# Refining a nanobody against dehydrogenase/reductase SDR family member 6

Target sequence: MASPTGRLSGKRCMVTAAAQGIGRATVEAFLREGAALVVAVDINAEKLNELTSDRVVRRVLDVRDGEGIKALAMDHPDIDVLFNCAG

Starting nanobody, numbered sequentially along its chain: QVQLVESGGGLVQAGGSLRLSCAASGRIFSIYDMGWFRQAPGKEREFVAVVQGYDGREDYAHSVKGRFTISRDNAKNTVYLQMNSLKPEDTAVYYCAVILDVLNRAGVRYWGQGTQVTVSS

Co-folded model of the target and the binder:
């Protein structure tokens, strides 16, 4: 059940703490709303790999690592929407 | 930006060995999955090996498993490909790559310029 004209159609999104809980639900919602790409960031590689959509890019990273966050931003410079679920 | 420079290619006889190196310039090497791809003349570029940044897990193309070993040295920002028992079919340009997600179509973010490996019979 795709929504080609959803609120996020064509948008490139990033979600932190994306492997479970609110973050995971947000990834799924962004895909439903037509996001062209969702960068899903979490420390838990095993849980993150359960997100199998070809529109998801899975990044294993501890968001408390400031140098890691800088590299993530450099690798994905064209993010339209950021959902920061990590506390 | 990440720049990747391969070295160690050359001409070797079948059954021989070669070690490729890829030096990466950049801030954080250890967060990237690092891989090797190869392209023989007239063929599409194909996956050879990857080593994951997070847990060091390795994976290999079936055609090279048991003969090639990928490794990384995060202190030197370098990834290696040890190639043993080389066959003429291994002849190709070998490319180092940064792979952001091995399960996604946009998996390779940065490519090296390549190093030629030629295996003669």
């Amino acid at each position: 059940m795709a929504s080609p004209t959803g609120r996020l159609s064509g948008k490139r999104c990033m979600v932190t703490a994306a492997a479970q809980g609110i973050g995971r639900a947000t990834v799924e919602a962004f895909l439903r709303e037509g996001a062209a790409l969702v960068v899903a960031v979490d420390i838990n590689a095993e849980k993150l790999n359960e997100l199998t959509s070809d529109r998801v890019v899975r990044r294993v990273l501890d968001v408390r690592d400031g140098e890691g966050i800088k590299a993530l931003a450099m690798d994905h410079p064209d993010i339209d929407v950021l959902f920061n679920c990590a506390g | 930006q990440v720049q990747l420079v391969e070295s160690g290619g050359g001409l070797v006889q079948a059954g021989g060995s070669l070690r490729l190196s890829c030096a990466a310039s950049g801030r954080i090497f250890s967060i990237y999955d690092m891989g090797w791809f190869r392209q023989a003349p007239g063929k599409e570029r194909e996956f050879v090996a990857v080593v994951q940044g997070y847990d060091g897990r390795e994976d290999y193309a079936h055609s090279v498993k048991g003969r090639f070993t990928i490794s990384r040295d995060n202190a030197k920002n370098t990834v290696y490909l040890q190639m043993n028992s080389l066959k003429p079919e291994d002849t190709a340009v070998y490319y180092c790559a940064v792979i952001l997600d091995v399960l996604n179509r946009a998996g390779v973010r940065y490519w090296g310029q390549g190093t030629q490996v030629t295996v003669s019979s």

All structures and changes in binding described here are predictions, not measurements.

## Round 1

Problem: What follows from changing the binder's Tyr54 to Phe in CDR2 and Arg105 to Asn in CDR3?

Solution: The pair is expected to hurt, so the starting design remains the incumbent, the best so far. A hydroxyl and a positive charge are removed, but neither design docks reliably enough for contacts to explain the result.

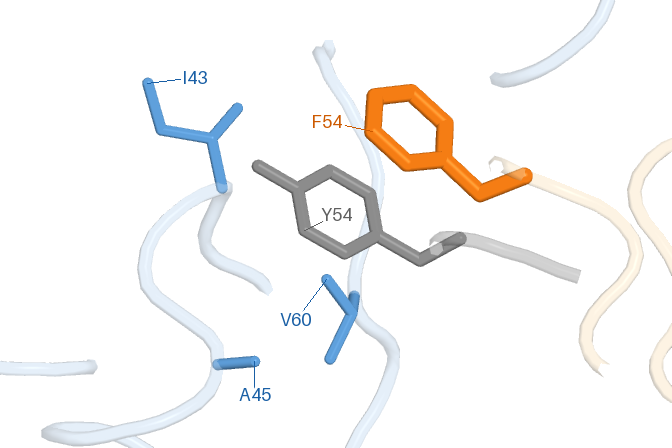
Tyr54 to Phe near target Ile43, Ala45 and Val60, with the old side chain gray, the new one orange and target residues blue. Dashes in these pictures mark polar contacts in a single prediction; the text goes by what most predictions agree on, which may be fewer bonds.

## Round 2

Problem: How does Tyr32 to Trp in CDR1 fare?

Solution: The modelled interface deteriorates, and Tyr32 stays. A bulkier indole replaces the phenol, but with both binders' placement uncertain, the cause is unclear.

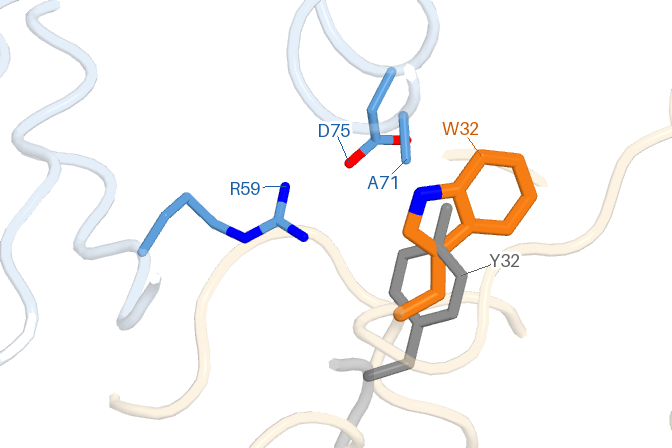
Tyr32 to Trp, with target Arg59, Ala71 and Asp75.

## Round 3

Problem: What about Tyr54 to Met in CDR2, with Asp101 to His and Arg105 to Lys in CDR3?

Solution: These substitutions are expected to hurt and are dropped. Position 54 loses its ring and 101 its negative charge, while 105 stays positive. There are no dependable contacts to interpret.

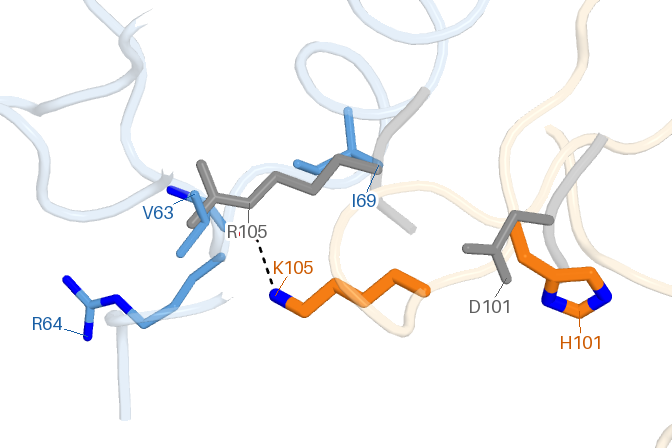
Asp101 to His and Arg105 to Lys, with target Val63, Arg64 and Ile69, the old binder overlaid on the new pose.

## Round 4

Problem: What happens when Tyr54 to Phe accompanies Leu100 to Val in CDR3?

Solution: The modelled interface deteriorates, leaving the incumbent in place. Both substitutions trim a side chain, but the docking remains too uncertain to show why that matters.

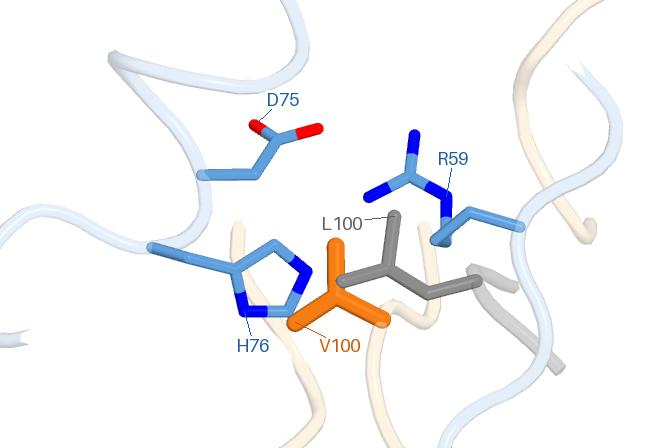
Leu100 to Val, with target Arg59, Asp75 and His76.

## Round 5

Problem: What do Val102 to Ile and Gly107 to Val do in CDR3?

Solution: The modelled interface improves greatly, and this variant becomes the incumbent. The binder now has a well-defined placement. Its Ile102 rests against target Ala45, Leu48 and Asn49 on a helix and Arg58 and Val60 on a strand, forming a backbone-to-backbone hydrogen bond with Arg58. Binder Val107 only grazes target Val57.

Isoleucine's extra carbon may fill the largely nonpolar space between helix and strand, while replacing glycine may stiffen the loop. Either or both could be responsible.

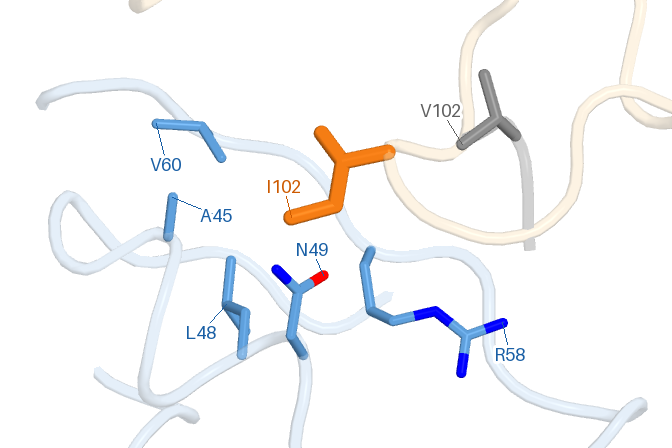
Val102 to Ile, with target Ala45, Leu48, Asn49, Arg58 and Val60, the old binder overlaid on the new pose.

## Round 6

Problem: How does the design respond to Phe29 to Ile in CDR1, plus Leu100 to Gln and Tyr110 to Pro in CDR3?

Solution: The set is expected to hurt badly and is discarded. In the incumbent, Phe29 lies against target Glu67 and Ala71, Leu100 against target Arg59 and Asp75, and Tyr110 hydrogen-bonds to that aspartate. The variant has no reliable placement. Losing a ring, a nonpolar side chain and a hydrogen-bond donor together may loosen the hold on this target helix.

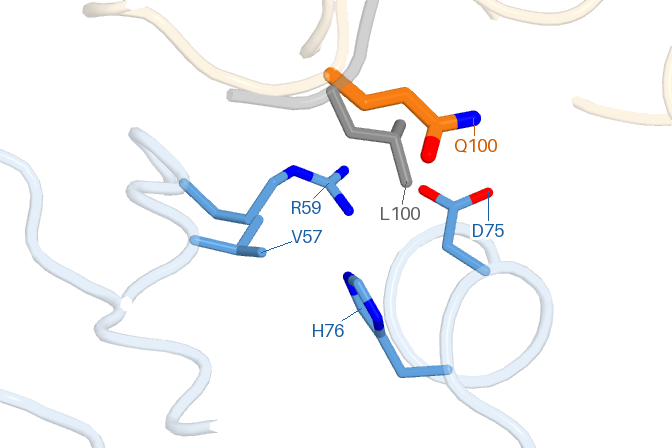
Leu100 to Gln, with target Val57, Arg59, Asp75 and His76.

## Round 7

Problem: What is the effect of Asp101 to Ile with Val107 to Thr in CDR3?

Solution: The modelled interface deteriorates sharply, and the incumbent stands. Binder Asp101 sits against target Val57 and Arg58, hydrogen-bonds to the Arg58 backbone and forms a salt bridge with its side chain. Isoleucine cannot pair with that charge, and threonine adds polarity beside target Val57. The docking becomes uncertain, plausibly through loss of the carboxylate, though this pair does not isolate it.

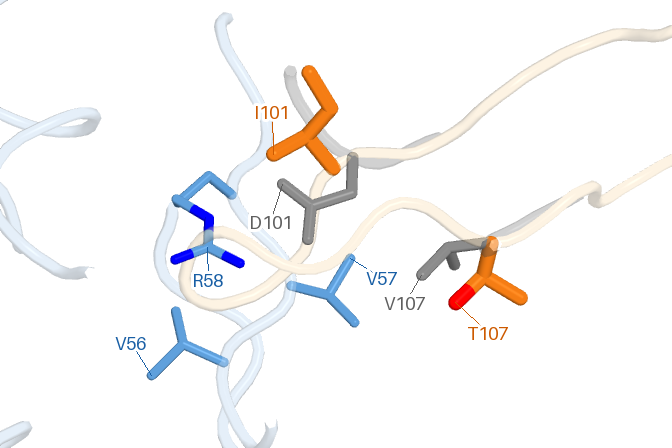
Asp101 to Ile and Val107 to Thr, overlaid on the incumbent's pose, with target Val56, Val57 and Arg58.

## Round 8

Problem: What does Asp101 to Tyr do alone?

Solution: It is expected to hurt severely, so Asp101 is retained. A large neutral ring replaces the salt-bridge partner of target Arg58, and the binder no longer docks convincingly. This single substitution suggests that aspartate's charge, compact size or both matter here.

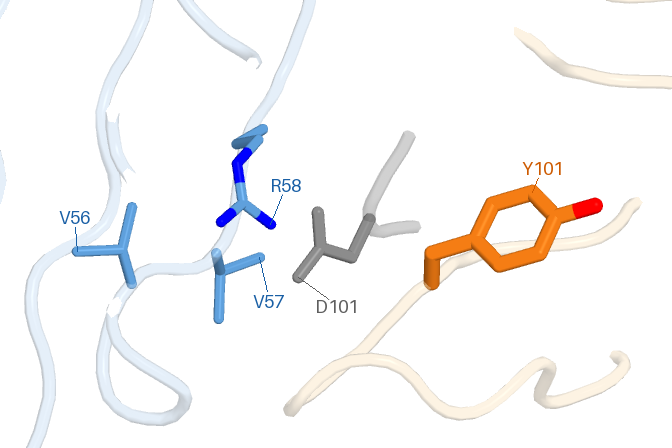
Asp101 to Tyr, with target Val56, Val57 and Arg58.

## Round 9

Problem: How does Tyr54 to Phe in CDR2 combine with Ile102 to Trp in CDR3?

Solution: The modelled interface deteriorates greatly, and neither is kept. Binder Phe54 still touches target Val60 but loses tyrosine's contact with Ala45. Trp102 makes no lasting target contact, giving up isoleucine's packing and its backbone hydrogen bond to target Arg58. The indole is probably too large for this space, although Phe54 may share the blame.

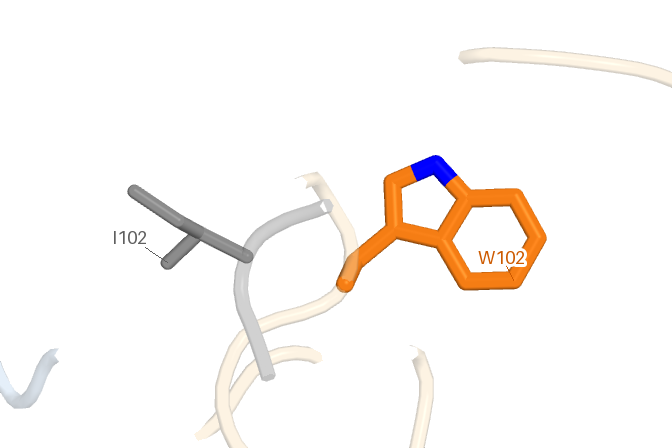
Ile102 to Trp, the old binder overlaid on the new pose, with no target residue near enough to draw.

## Round 10

Problem: What comes of Leu103 to Ile in CDR3?

Solution: This substitution is expected to help and joins the incumbent. Leu103 touches only target Arg58, whereas Ile103 also reaches Asn49. Elsewhere, binder Arg109 gains contact with target Asp75. The two side chains are isomers, so moving the branch nearer the backbone may adjust how the loop sits.

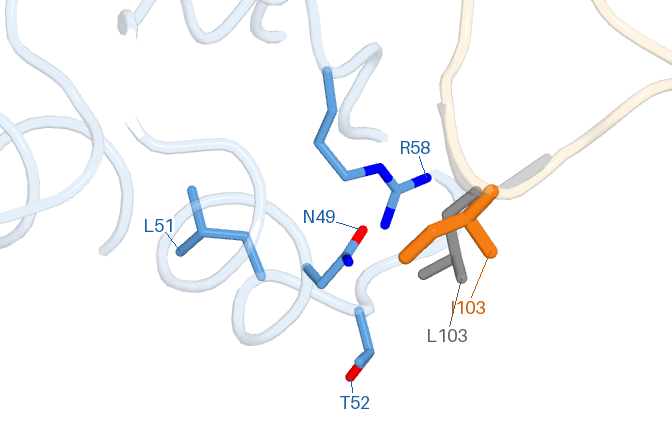
Leu103 to Ile, with target Asn49, Leu51, Thr52 and Arg58.

## Round 11

Problem: What follows from Ile31 to Glu in CDR1 and Arg105 to Tyr in CDR3?

Solution: The modelled interface deteriorates severely, and the incumbent holds. Binder Ile31 lies against target Leu61, while Arg105 has no persistent target partner. The variant cannot be placed reliably, perhaps because glutamate brings a charge to a hydrophobic contact.

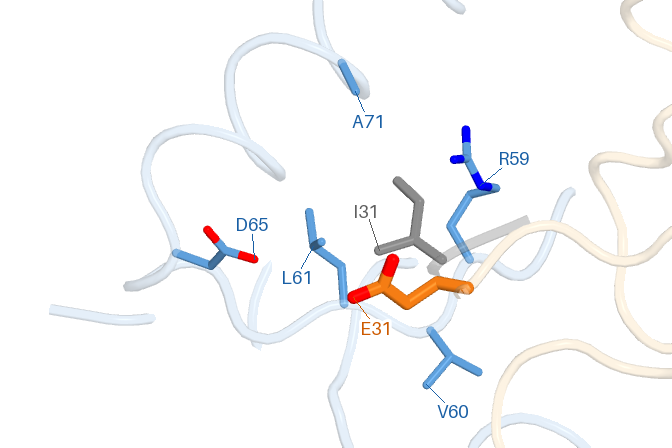
Ile31 to Glu, with target Arg59, Val60, Leu61, Asp65 and Ala71.

## Round 12

Problem: What about Asp33 to Pro in CDR1, with Arg105 to Tyr and Ala106 to Arg in CDR3?

Solution: The modelled interface improves, and all three are carried forward. None of these positions steadily touches the target before or after, so any effect is probably indirect, perhaps through loop shape.

Binder Leu100 gains a backbone hydrogen bond to target Arg59. Binder Arg109 trades its hydrogen bond to the backbone of target Asp75 for a salt bridge with that residue, while binder Tyr110 loses its hydrogen bond to the same aspartate. That Tyr105 is tolerated here points to Glu31 as the likelier liability in round 11.

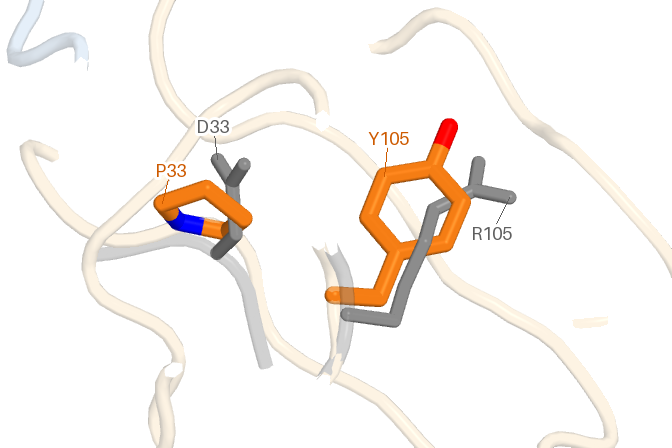
Asp33 to Pro and Arg105 to Tyr, with no target residue near enough to draw.

## Round 13

Problem: How do Arg27 to Thr in CDR1 and Asp101 to Glu and Arg109 to Tyr in CDR3 fare together?

Solution: They are expected to hurt greatly and are set aside. In the incumbent, Arg27 only brushes target Glu67, but Arg109 hydrogen-bonds to the backbone of target Met74 and pairs with Asp75. Tyrosine cannot supply that salt bridge. Glu101 keeps its charge, yet may be too long to fit against target Arg58. Either could explain why the docking becomes uncertain.

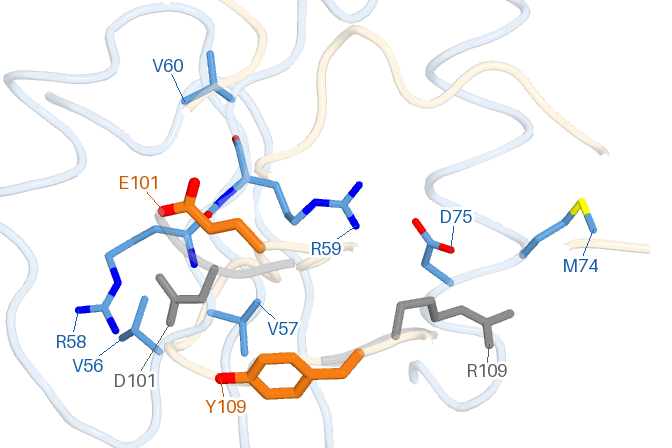
Arg109 to Tyr and Asp101 to Glu, overlaid on the incumbent's pose, with target residues including Arg58, Met74 and Asp75.

## Round 14

Problem: What results from Ile31 to Val in CDR1, with Leu100 to Val and Asp101 to Gln in CDR3?

Solution: The modelled interface deteriorates sharply, so the incumbent continues. The shorter valines offer less surface to target Leu61, Arg59 and Asp75, and neutral glutamine cannot form the salt bridge with target Arg58. Any of these changes may contribute to the loss of a defined placement.

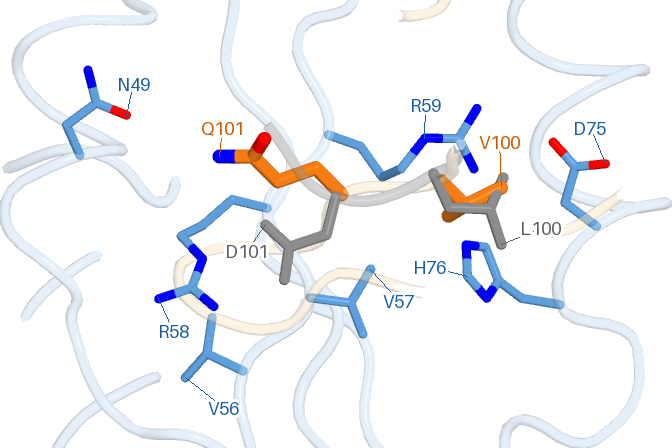
Leu100 to Val and Asp101 to Gln, overlaid on the incumbent's pose, with target residues including Val57, Arg58, Arg59 and Asp75.

## Round 15

Problem: What happens when Ile102 to Val and Ile103 to Leu restore two original CDR3 residues?

Solution: Predicted binding is essentially unchanged, and the incumbent keeps both isoleucines. Binder Val102 loses target Ala45 but preserves the packing against Arg58 and Val60 and the backbone hydrogen bond. Leu103 now reaches both target Asn49 and Arg58, as Ile103 does. In this background, similar aliphatic side chains seem to serve about equally well.

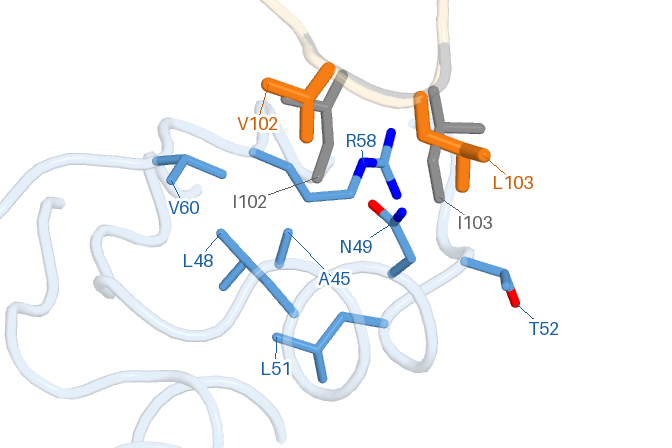
Ile102 to Val and Ile103 to Leu, with target residues including Ala45, Asn49, Arg58 and Val60.

## Round 16

Problem: What do Ile31 to Val in CDR1 and Leu100 to Arg in CDR3 do together?

Solution: The pair is expected to hurt badly and is not adopted. Binder Val31 loses target Leu61 and merely skims Val60. Binder Arg100 still touches target Asp75 and hydrogen-bonds to its backbone, but forfeits leucine's packing and backbone hydrogen bond with target Arg59, possibly through charge repulsion.

Binder Arg27 gains contact with target Ala71 and a salt bridge to Asp75, and binder Tyr32 a hydrogen bond to target Arg59. These additions apparently fail to compensate.

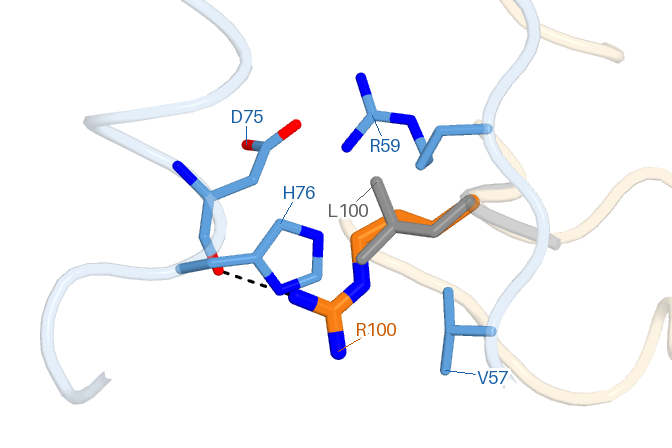
Leu100 to Arg, with target Val57, Arg59, Asp75 and His76.

## The resulting design and what the target asks of it

The best design is the incumbent from round 12, predicted to bind far better than the start and with a confidently modelled interface. It carries Asp33 to Pro, Val102 to Ile, Leu103 to Ile, Arg105 to Tyr, Ala106 to Arg and Gly107 to Val.

Final sequence: QVQLVESGGGLVQAGGSLRLSCAASGRIFSIYPMGWFRQAPGKEREFVAVVQGYDGREDYAHSVKGRFTISRDNAKNTVYLQMNSLKPEDTAVYYCAVILDIINYRVVRYWGQGTQVTVSS

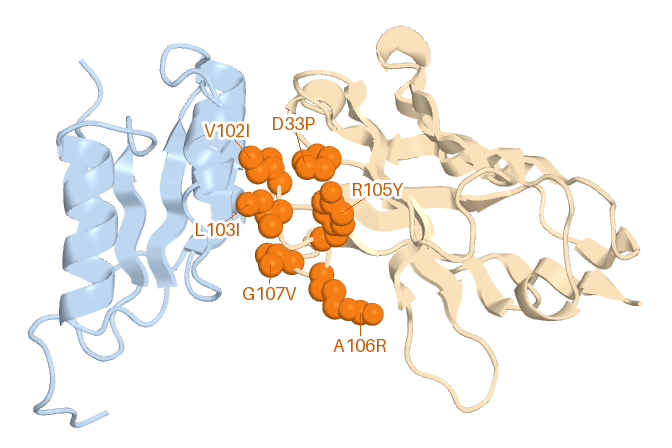
The final complex, with the target pale blue, the binder pale orange and side chains that differ from the start as orange spheres.

The predictions favor a CDR3 that lies along the target strand from Val57 to Val60. They prefer leucine at binder position 100 against target Arg59 and Asp75, aspartate at 101 paired with target Arg58, and modest aliphatic side chains at 102 and 103 between the strand and the neighboring helix. Around this core, binder Arg109 offers a positive charge and Tyr32 a hydrogen bond to target Asp75, while binder Ile28, Ile31 and Tyr54 cover target Glu67, Leu61 and Val60, respectively.

The clearest thing to avoid is replacing binder Asp101. On evidence from combined substitutions, the predictions also disfavor a bulky ring at 102, a charged or shortened side chain at 31, a polar or shortened one at 100, and loss of the positive charge at 109.